Substitutions in a nanobody designed against immunity protein Imm1

Target, immunity protein Imm1: MSYDLAVWEGDHPVDDKDARRTFRVLCDRYVNTEVEHPPTERIAAYVAALLERWCDLTEDVDETSPWSTGPLIGEASGPFVYFPMQWSRAEEASAYAATLADSMGLVCFDPQQNRLRP

Starting binder, a nanobody (VHH): QWQLVESGGGLVQAGGSLRLSCTASGFTISDYISAWYRQTAGNEREWVAFILRRGSTTYAKSVKGRFTISRDNAKNTVYLQMNSLKPEDTAVYYCATFGLTSSGPFEAHWGQGTPVTVSS

In silico complex, binder last:
């Protein structure tokens, strides 16, 4: 079982209910689609910054990365990235990912907790 | 003063190759994540590749296997080697750098762009 976070470029939702609505729209537009959307410059930069903290799963020879998919950039589409972490590592990894998103002016939504992060 | 200057663009036939260069002045390029982006008229800027501070590279699906990003720290330069070029690769190519500070937001530096035209 994985722990997932959604991170996106756009106006900050007014509350968690608005964030969940936006999350559903972005999933329909960027995940549940056959149309390819290259990542935006800011989303690609976000993914690169995550990989600076923990290497991509494809390079994780020591099994130290919390990511449960690789390459991680493959989870990014347009202004949206929706990515899984190993459940046993998720507390630290999700906290870091959420703090990083905030520092970059990105929105972070936690679908397990149904709320904005941090 | 912090600058990134791209060079190496031009006109090339489909199937051909070009090497783009991005030289930093005023800062050490290897202290940052470096990336290449490209933009066609009327479209949003699209990510092409990045190279992490430790040297790990990642590529957009459309260029993987054809393009190679690399860094020469002695020359303070990031490269994009573009092989097997297609007309779809026609764009203005931009290099950018970004990083994190312990206390602050993500910072990006952008070049002015170098145009690449791939003719059929």
């Amino acid at each position: 079982m994985s722990y997932d976070l959604a991170v996106w470029e756009g106006d900050h939702p007014v509350d968690d209910k608005d964030a969940r609505r936006t999350f559903r729209v972005l999933c329909d537009r960027y995940v549940n689609t056959e149309v390819e959307h290259p990542p935006t410059e800011r989303i690609a930069a976000y993914v690169a910054a995550l990989l600076e903290r923990w290497c991509d799963l494809t390079e994780d020879v020591d099994e130290t990365s919390p990511w449960s998919t690789g390459p991680l950039i493959g989870e990014a589409s347009g202004p949206f990235v929706y990515f899984p972490m190993q459940w046993s590592r998720a507390e630290e990894a999700s906290a870091y990912a959420a703090t990083l998103a905030d520092s970059m002016g990105l929105v972070c939504f936690d679908p397990q907790q149904n709320r904005l992060r941090p | 003063q912090w600058q990134l200057v791209e060079s190496g663009g031009g006109l090339v036939q489909a199937g051909g190759s070009l090497r783009l260069s991005c030289t930093a002045s005023g800062f050490t390029i290897s202290d940052y994540i470096s990336a290449w982006y490209r933009q066609t008229a009327g479209n949003e800027r699209e990510w092409v590749a990045f190279i992490l501070r430790r040297g790990s590279t990642t590529y957009a699906k459309s260029v993987k296997g054809r393009f190679t990003i690399s860094r020469d720290n002695a020359k303070n330069t990031v490269y994009l080697q573009m092989n097997s070029l297609k007309p779809e690769d026609t764009a203005v190519y931009y290099c950018a750098t970004f990083g994190l500070t312990s206390s602050g937001p993500f910072e990006a530096h952008w070049g002015q762009g170098t145009p690449v035209t791939v003719s059929s």

The site on Imm1 was largely helical. It combined small and nonpolar side chains (A44, A45, A48, A49, L51, I73 and M104) with the acidic E41 and E52, while loops contributed E36, P39, C55 and E59. Residues are numbered sequentially along each chain, not by an antibody scheme.

The starting nanobody met this surface with I33 of CDR1, with F50, L52, R53, R54, S56 and T58 of CDR2, and with F98 and F106 of CDR3. Its framework also took part: Y37 and W110 lay against target E41, W47 covered target P39, A44 and I73, E46 touched target P38, and K61 formed a salt bridge with target E36. All structures and binding outcomes described here were predicted by computation, and none was measured. Each candidate was made from, and compared with, the best design up to that point, called the parent sequence.

1. T58L, in CDR2, left predicted binding essentially unchanged. The threonine had rested against target I73, whereas the leucine met target L51. Binder F50 exchanged its contact with target L51 for A44 and A45, and binder E46 lost touch with target P38. The larger nonpolar side chain seemed to redistribute the packing without improving it, and the starting design remained the parent sequence.

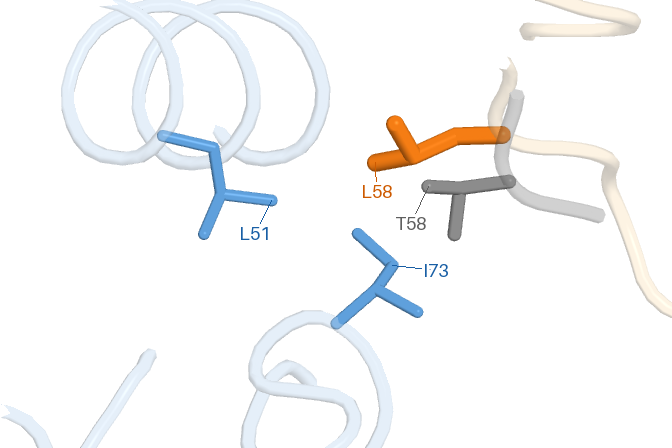
T58L with target L51 and I73, showing the old side chain in gray, the new one in orange and target residues in blue. Only one of the repeated predictions is pictured each time, with dashes for its possible hydrogen bonds; the text counts only contacts that most of the models share.

2. L52K, in CDR2, caused a large predicted loss. The leucine had lain across target A48, L51 and E52, and with lysine the nanobody could not be placed reliably on Imm1. Although a positive charge might appear to suit the nearby glutamate, the position probably needed a nonpolar side chain to cover the alanine and leucine of the target helix.

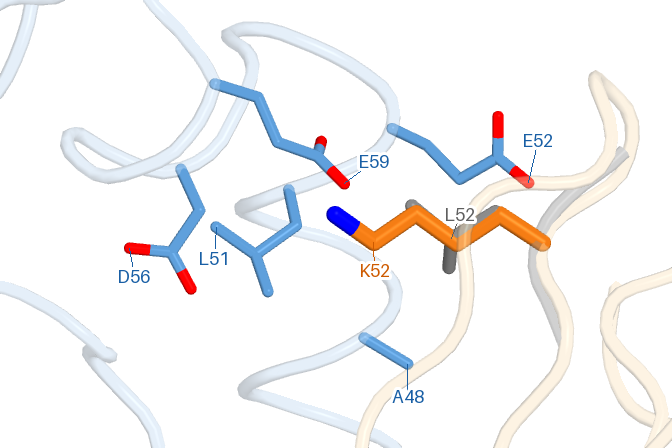
L52K, laid onto the earlier design's pose, with target A48, L51, E52, D56 and E59.

3. I33F, in CDR1, made no appreciable difference to predicted binding. The phenylalanine kept the contacts that isoleucine had made with target A48 and E52 and also reached A49. Covering more of the helix from this position apparently brought no net benefit, and the substitution was not kept.

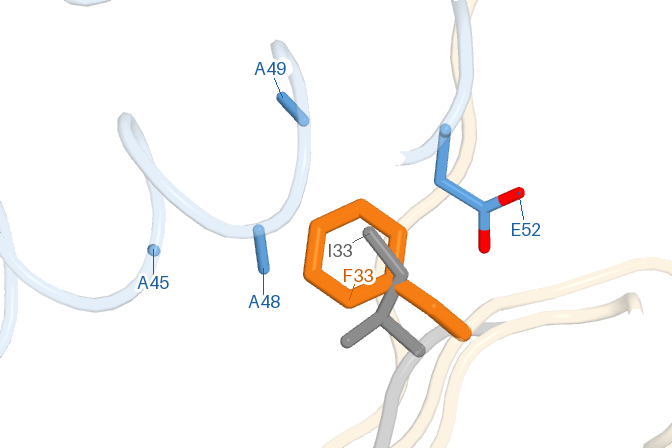
I33F with target A45, A48, A49 and E52.

4. The R53H candidate, altered in CDR2, was a poorer predicted binder. The arginine had lain against target E52, hydrogen bonded to it through the binder backbone and formed a salt bridge with it. Histidine preserved the packing and the backbone bond but offered a hydrogen bond in place of the salt bridge. Being shorter and mostly uncharged at neutral pH, it was plausibly a weaker partner for the carboxylate.

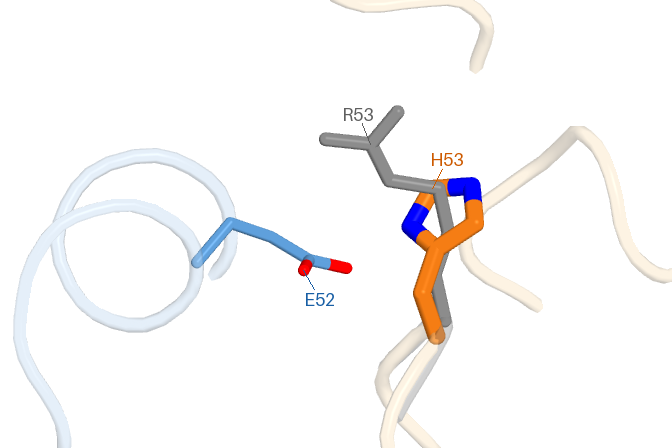
R53H with target E52.

5. Predicted binding was reduced by F106Q, in CDR3. The phenylalanine ring had made nonpolar contact with target A49 and M104. The glutamine only grazed target T99 and S103, and the nanobody adopted a different pose. A polar amide is a poor replacement for a ring beside alanine and methionine, so the change may have removed packing that helped to hold the original orientation.

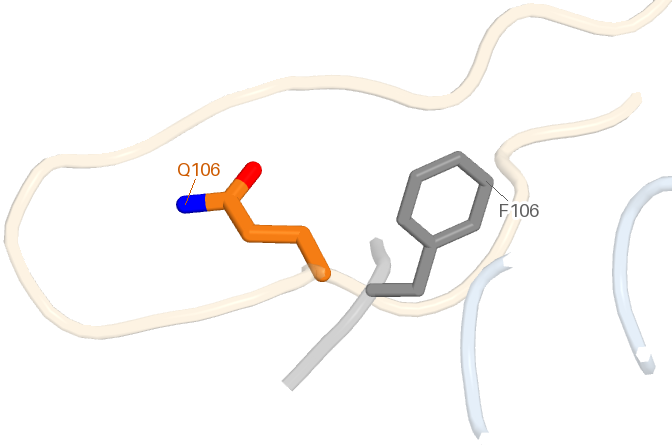
F106Q, with the earlier binder laid onto the candidate's pose.

6. F50I, in CDR2, gave a much poorer predicted binder. In the parent sequence, F50 sat against target A48 and L51. The candidate was modelled in another orientation, with the isoleucine against target M104. Alanine leaves room on a helix surface for a broad side chain, and the smaller, branched isoleucine probably could not fill that space as the flat ring had.

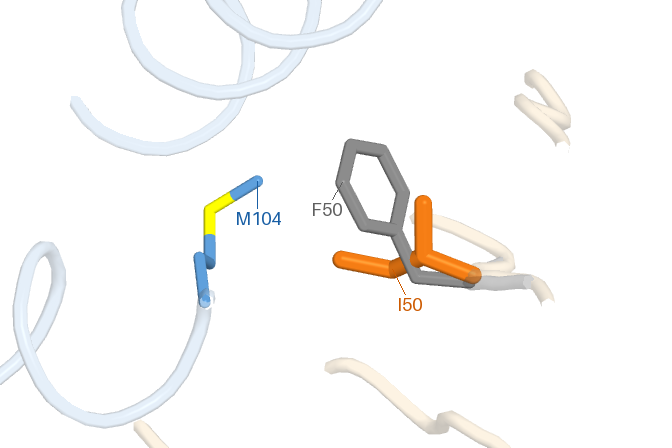
F50I with target M104, the earlier binder being laid onto the candidate's pose.

7. R53N, in CDR2, resulted in a predicted loss. Like histidine, asparagine retained the backbone hydrogen bond and the packing with target E52 while replacing the salt bridge with a hydrogen bond. Elsewhere, binder I33 gained contact with target A49 and binder E46 parted from target P38. The histidine and asparagine results together suggested that a neutral hydrogen bond did not make up for the charge or reach of arginine.

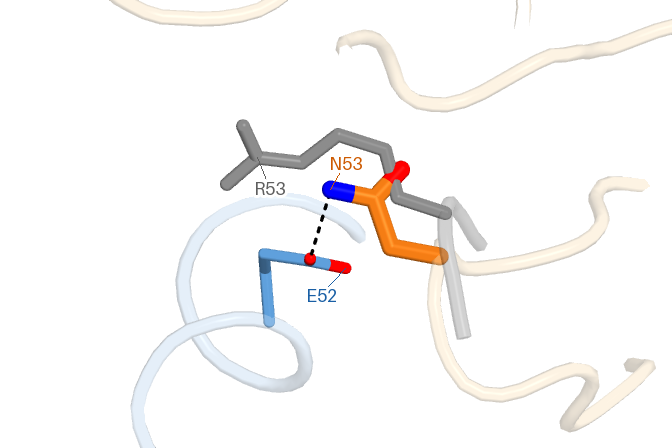
R53N with target E52.

8. With S56N, in CDR2, predicted binding was sharply reduced. Serine and asparagine each formed a hydrogen bond to E59, in a target loop, so the contacts did not explain the loss. The larger amide may have been harder to accommodate in this part of CDR2, but that remained conjecture.

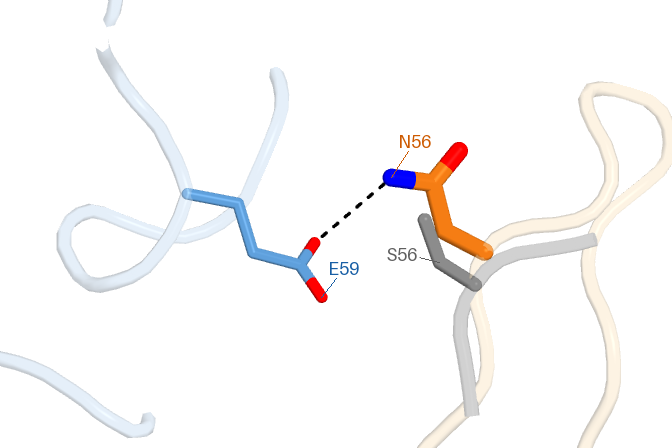
S56N with target E59.

9. R54W, in CDR2, reduced predicted binding. The arginine had hydrogen bonded to the backbone of target L51 and leaned against target C55, and the tryptophan kept only the C55 contact. Loss of the hydrogen bond was the likely cause, since a long, flexible arginine can reach a backbone carbonyl that a rigid indole cannot. Removing a positive charge near an acidic surface may also have contributed.

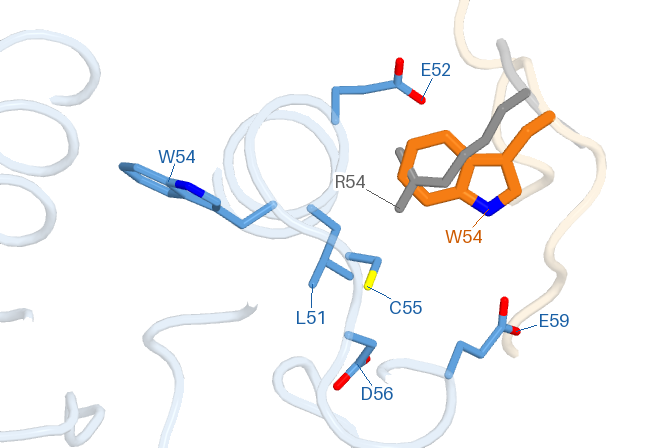
Binder substitution R54W with target L51, E52, W54, C55, D56 and E59.

10. S56H, in CDR2, produced a poorer predicted binder. The histidine maintained the hydrogen bond to target E59 and also packed against that residue, while binder I33 picked up target A49. These added contacts gave no evident reason for a loss. Both replacements for S56 were larger than serine, which was consistent with a preference for a small side chain, although the bulkier histidine cost less than asparagine.

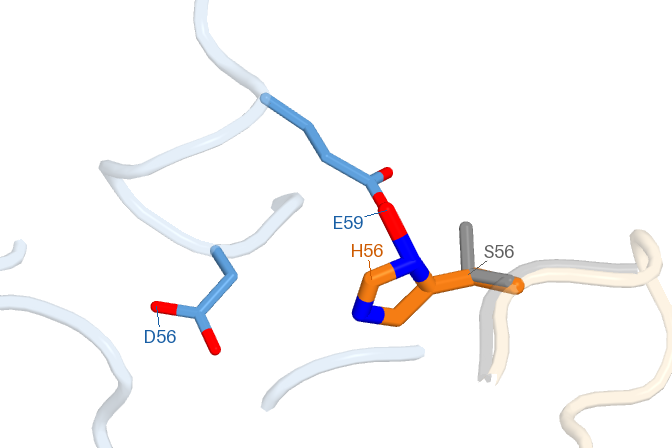
S56H with target D56 and E59.

11. I33T, in CDR1, brought a predicted gain. The isoleucine had packed against target A48 and E52, and the threonine gave up that packing for a hydrogen bond to E52. The contact between binder E46 and target P38 was also lost. A small hydroxyl-bearing side chain probably suited the neighboring carboxylate better than the hydrocarbon of either isoleucine or phenylalanine. This candidate became the parent sequence.

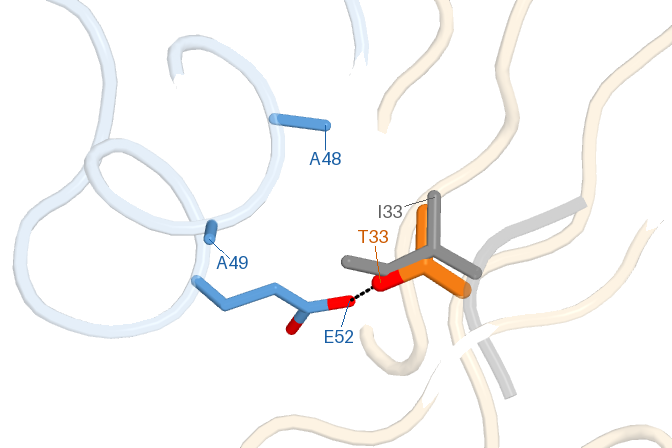
I33T with target A48, A49 and E52.

12. F50L, in CDR2, led to a large predicted loss. Without the phenylalanine against target A48 and L51, no dependable binding pose emerged. Leucine and isoleucine are both strongly hydrophobic, yet neither could stand in at this position. The size and flat shape of the aromatic ring therefore seemed to matter beyond its nonpolar character.

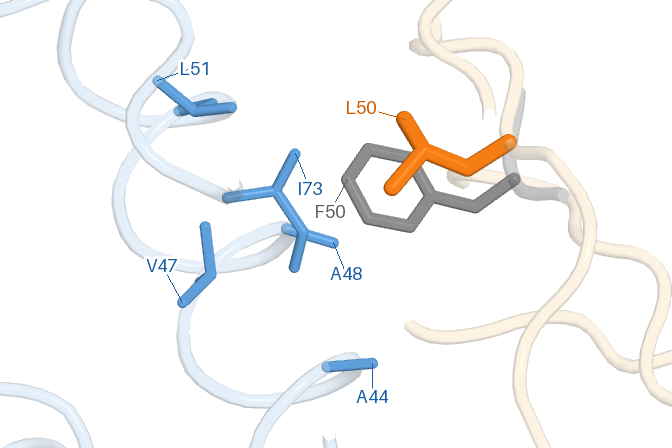
F50L with target A44, V47, A48, L51 and I73.

13. The T33Y candidate, altered in CDR1, was a much poorer predicted binder. It lacked the threonine that had hydrogen bonded to target E52, and its placement on Imm1 was uncertain. Tyrosine also has a hydroxyl, but carries it much farther from the backbone, where it may have fitted poorly. Bulk alone was an incomplete explanation, because phenylalanine had been tolerated in place of the original isoleucine. T33 was retained.

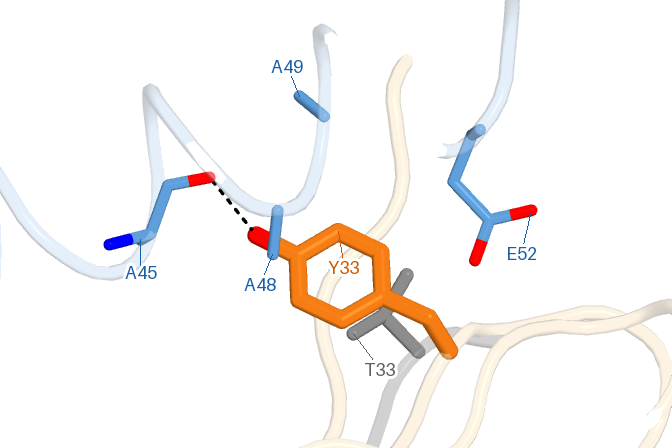
T33Y with target A45, A48, A49 and E52.

14. Predicted binding was about the same after F106W, in CDR3. In the current parent sequence the phenylalanine lay against target M104, and the tryptophan contacted both M104 and target S103. Set beside the glutamine result, this suggested that the position called for a large hydrophobic side chain and that either ring would serve. The parent sequence kept F106.

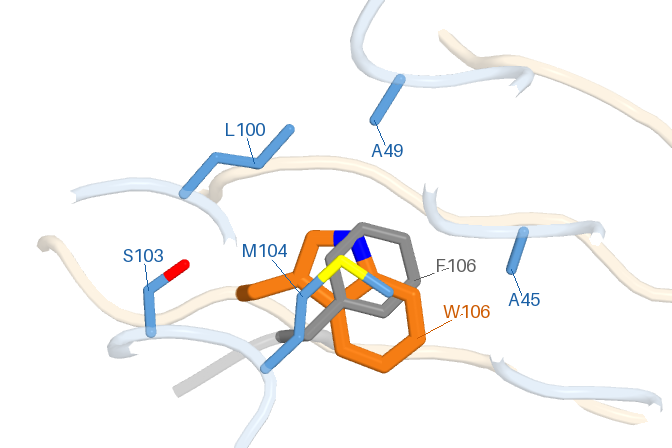
F106W with target A45, A49, L100, S103 and M104.

15. P105T, in CDR3, improved predicted binding. The proline had only brushed target S103 and the threonine made no persistent contact with Imm1, so direct contacts did not account for the gain. Proline restricts the backbone, and replacing it may have let the loop settle more favorably around binder F106. The substitution was carried forward, making I33T/P105T the parent sequence.

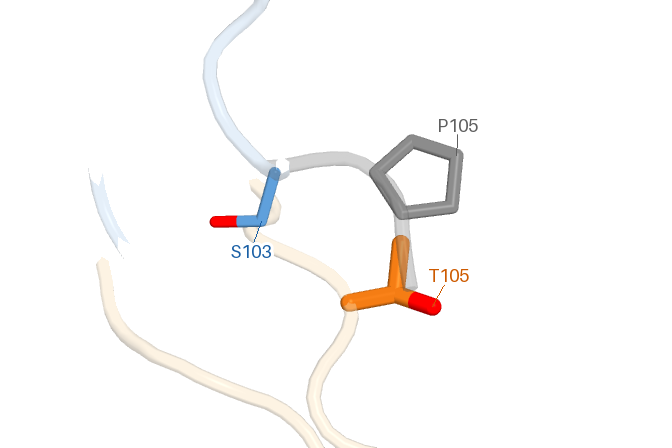
P105T with target S103.

16. A108M, in CDR3, yielded a better predicted binder. The alanine had made no lasting contact with the target, while the longer methionine just reached target A45. A flexible nonpolar side chain could have extended coverage of the alanine-rich helix or supported neighboring binder residues, but so faint a contact did not establish the reason. The parent sequence became I33T/P105T/A108M.

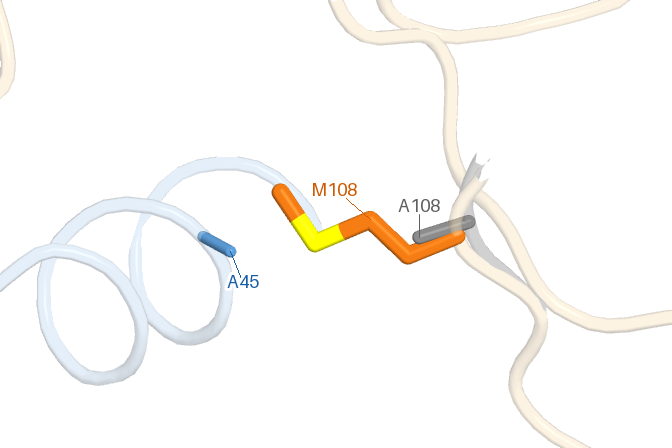
A108M with target A45.

17. F98L, in CDR3, gave a predicted loss. The phenylalanine had spanned target A45 and A48, about one helical turn apart, whereas the leucine reached only A45. As at binder position 50, a smaller aliphatic side chain appeared to cover the shallow alanine surface less well than a ring. The substitution was not kept.

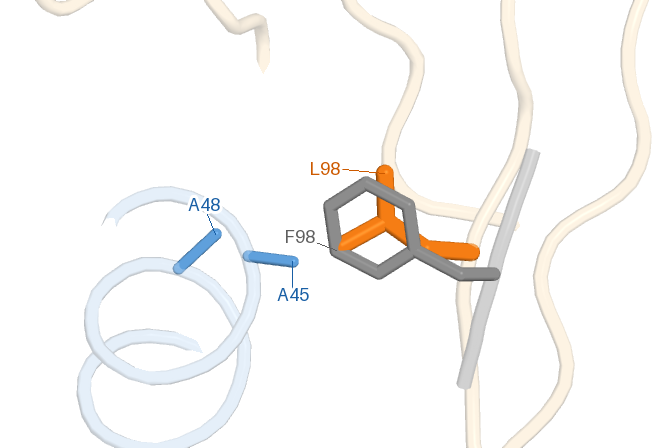
F98L with target A45 and A48.

The best design overall was candidate 16, carrying I33T/P105T/A108M. It was a far better predicted binder than the starting nanobody, and its interface was modelled with confidence.

Final sequence: QWQLVESGGGLVQAGGSLRLSCTASGFTISDYTSAWYRQTAGNEREWVAFILRRGSTTYAKSVKGRFTISRDNAKNTVYLQMNSLKPEDTAVYYCATFGLTSSGTFEMHWGQGTPVTVSS

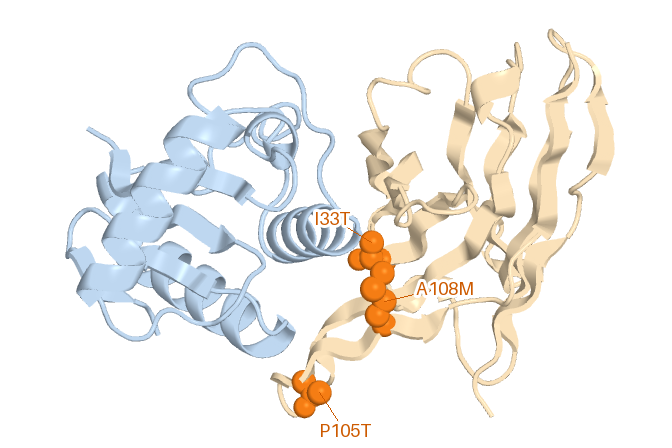
The final complex, with Imm1 in pale blue, the nanobody in pale orange and the side chains of I33T/P105T/A108M as orange spheres.

Taken together, the predictions favored broad nonpolar side chains over the Imm1 helix face formed by A45, A48 and L51. Binder F50, L52 and F98 supplied this cover, and an aromatic residue at binder position 106, either phenylalanine or tryptophan, extended it to target M104. The framework contacts of Y37, W47, K61 and W110 persisted in the final design, where binder L100 also met target L100, but none of these positions was varied.

Along the acidic part of the site, the predictions favored small hydroxyl side chains and arginines: binder T33 and R53 at target E52, binder S56 at target E59, and binder R54 at the backbone of target L51 and E52. In the final model R53 kept its packing and backbone hydrogen bond without the salt bridge, so that ion pair may not fully explain the preference for arginine. In CDR3, threonine at 105 and methionine at 108 were favored despite little or no direct contact with the target.

The changes to avoid in the binder, on these predictions, were aliphatic replacements for the rings at 50 and 98, lysine at 52, glutamine at 106, tyrosine at 33, loss of arginine at 53 or 54, and larger polar residues at 56. Extra bulk from phenylalanine at 33, leucine at 58 or tryptophan at 106 was tolerated but gave no predicted gain.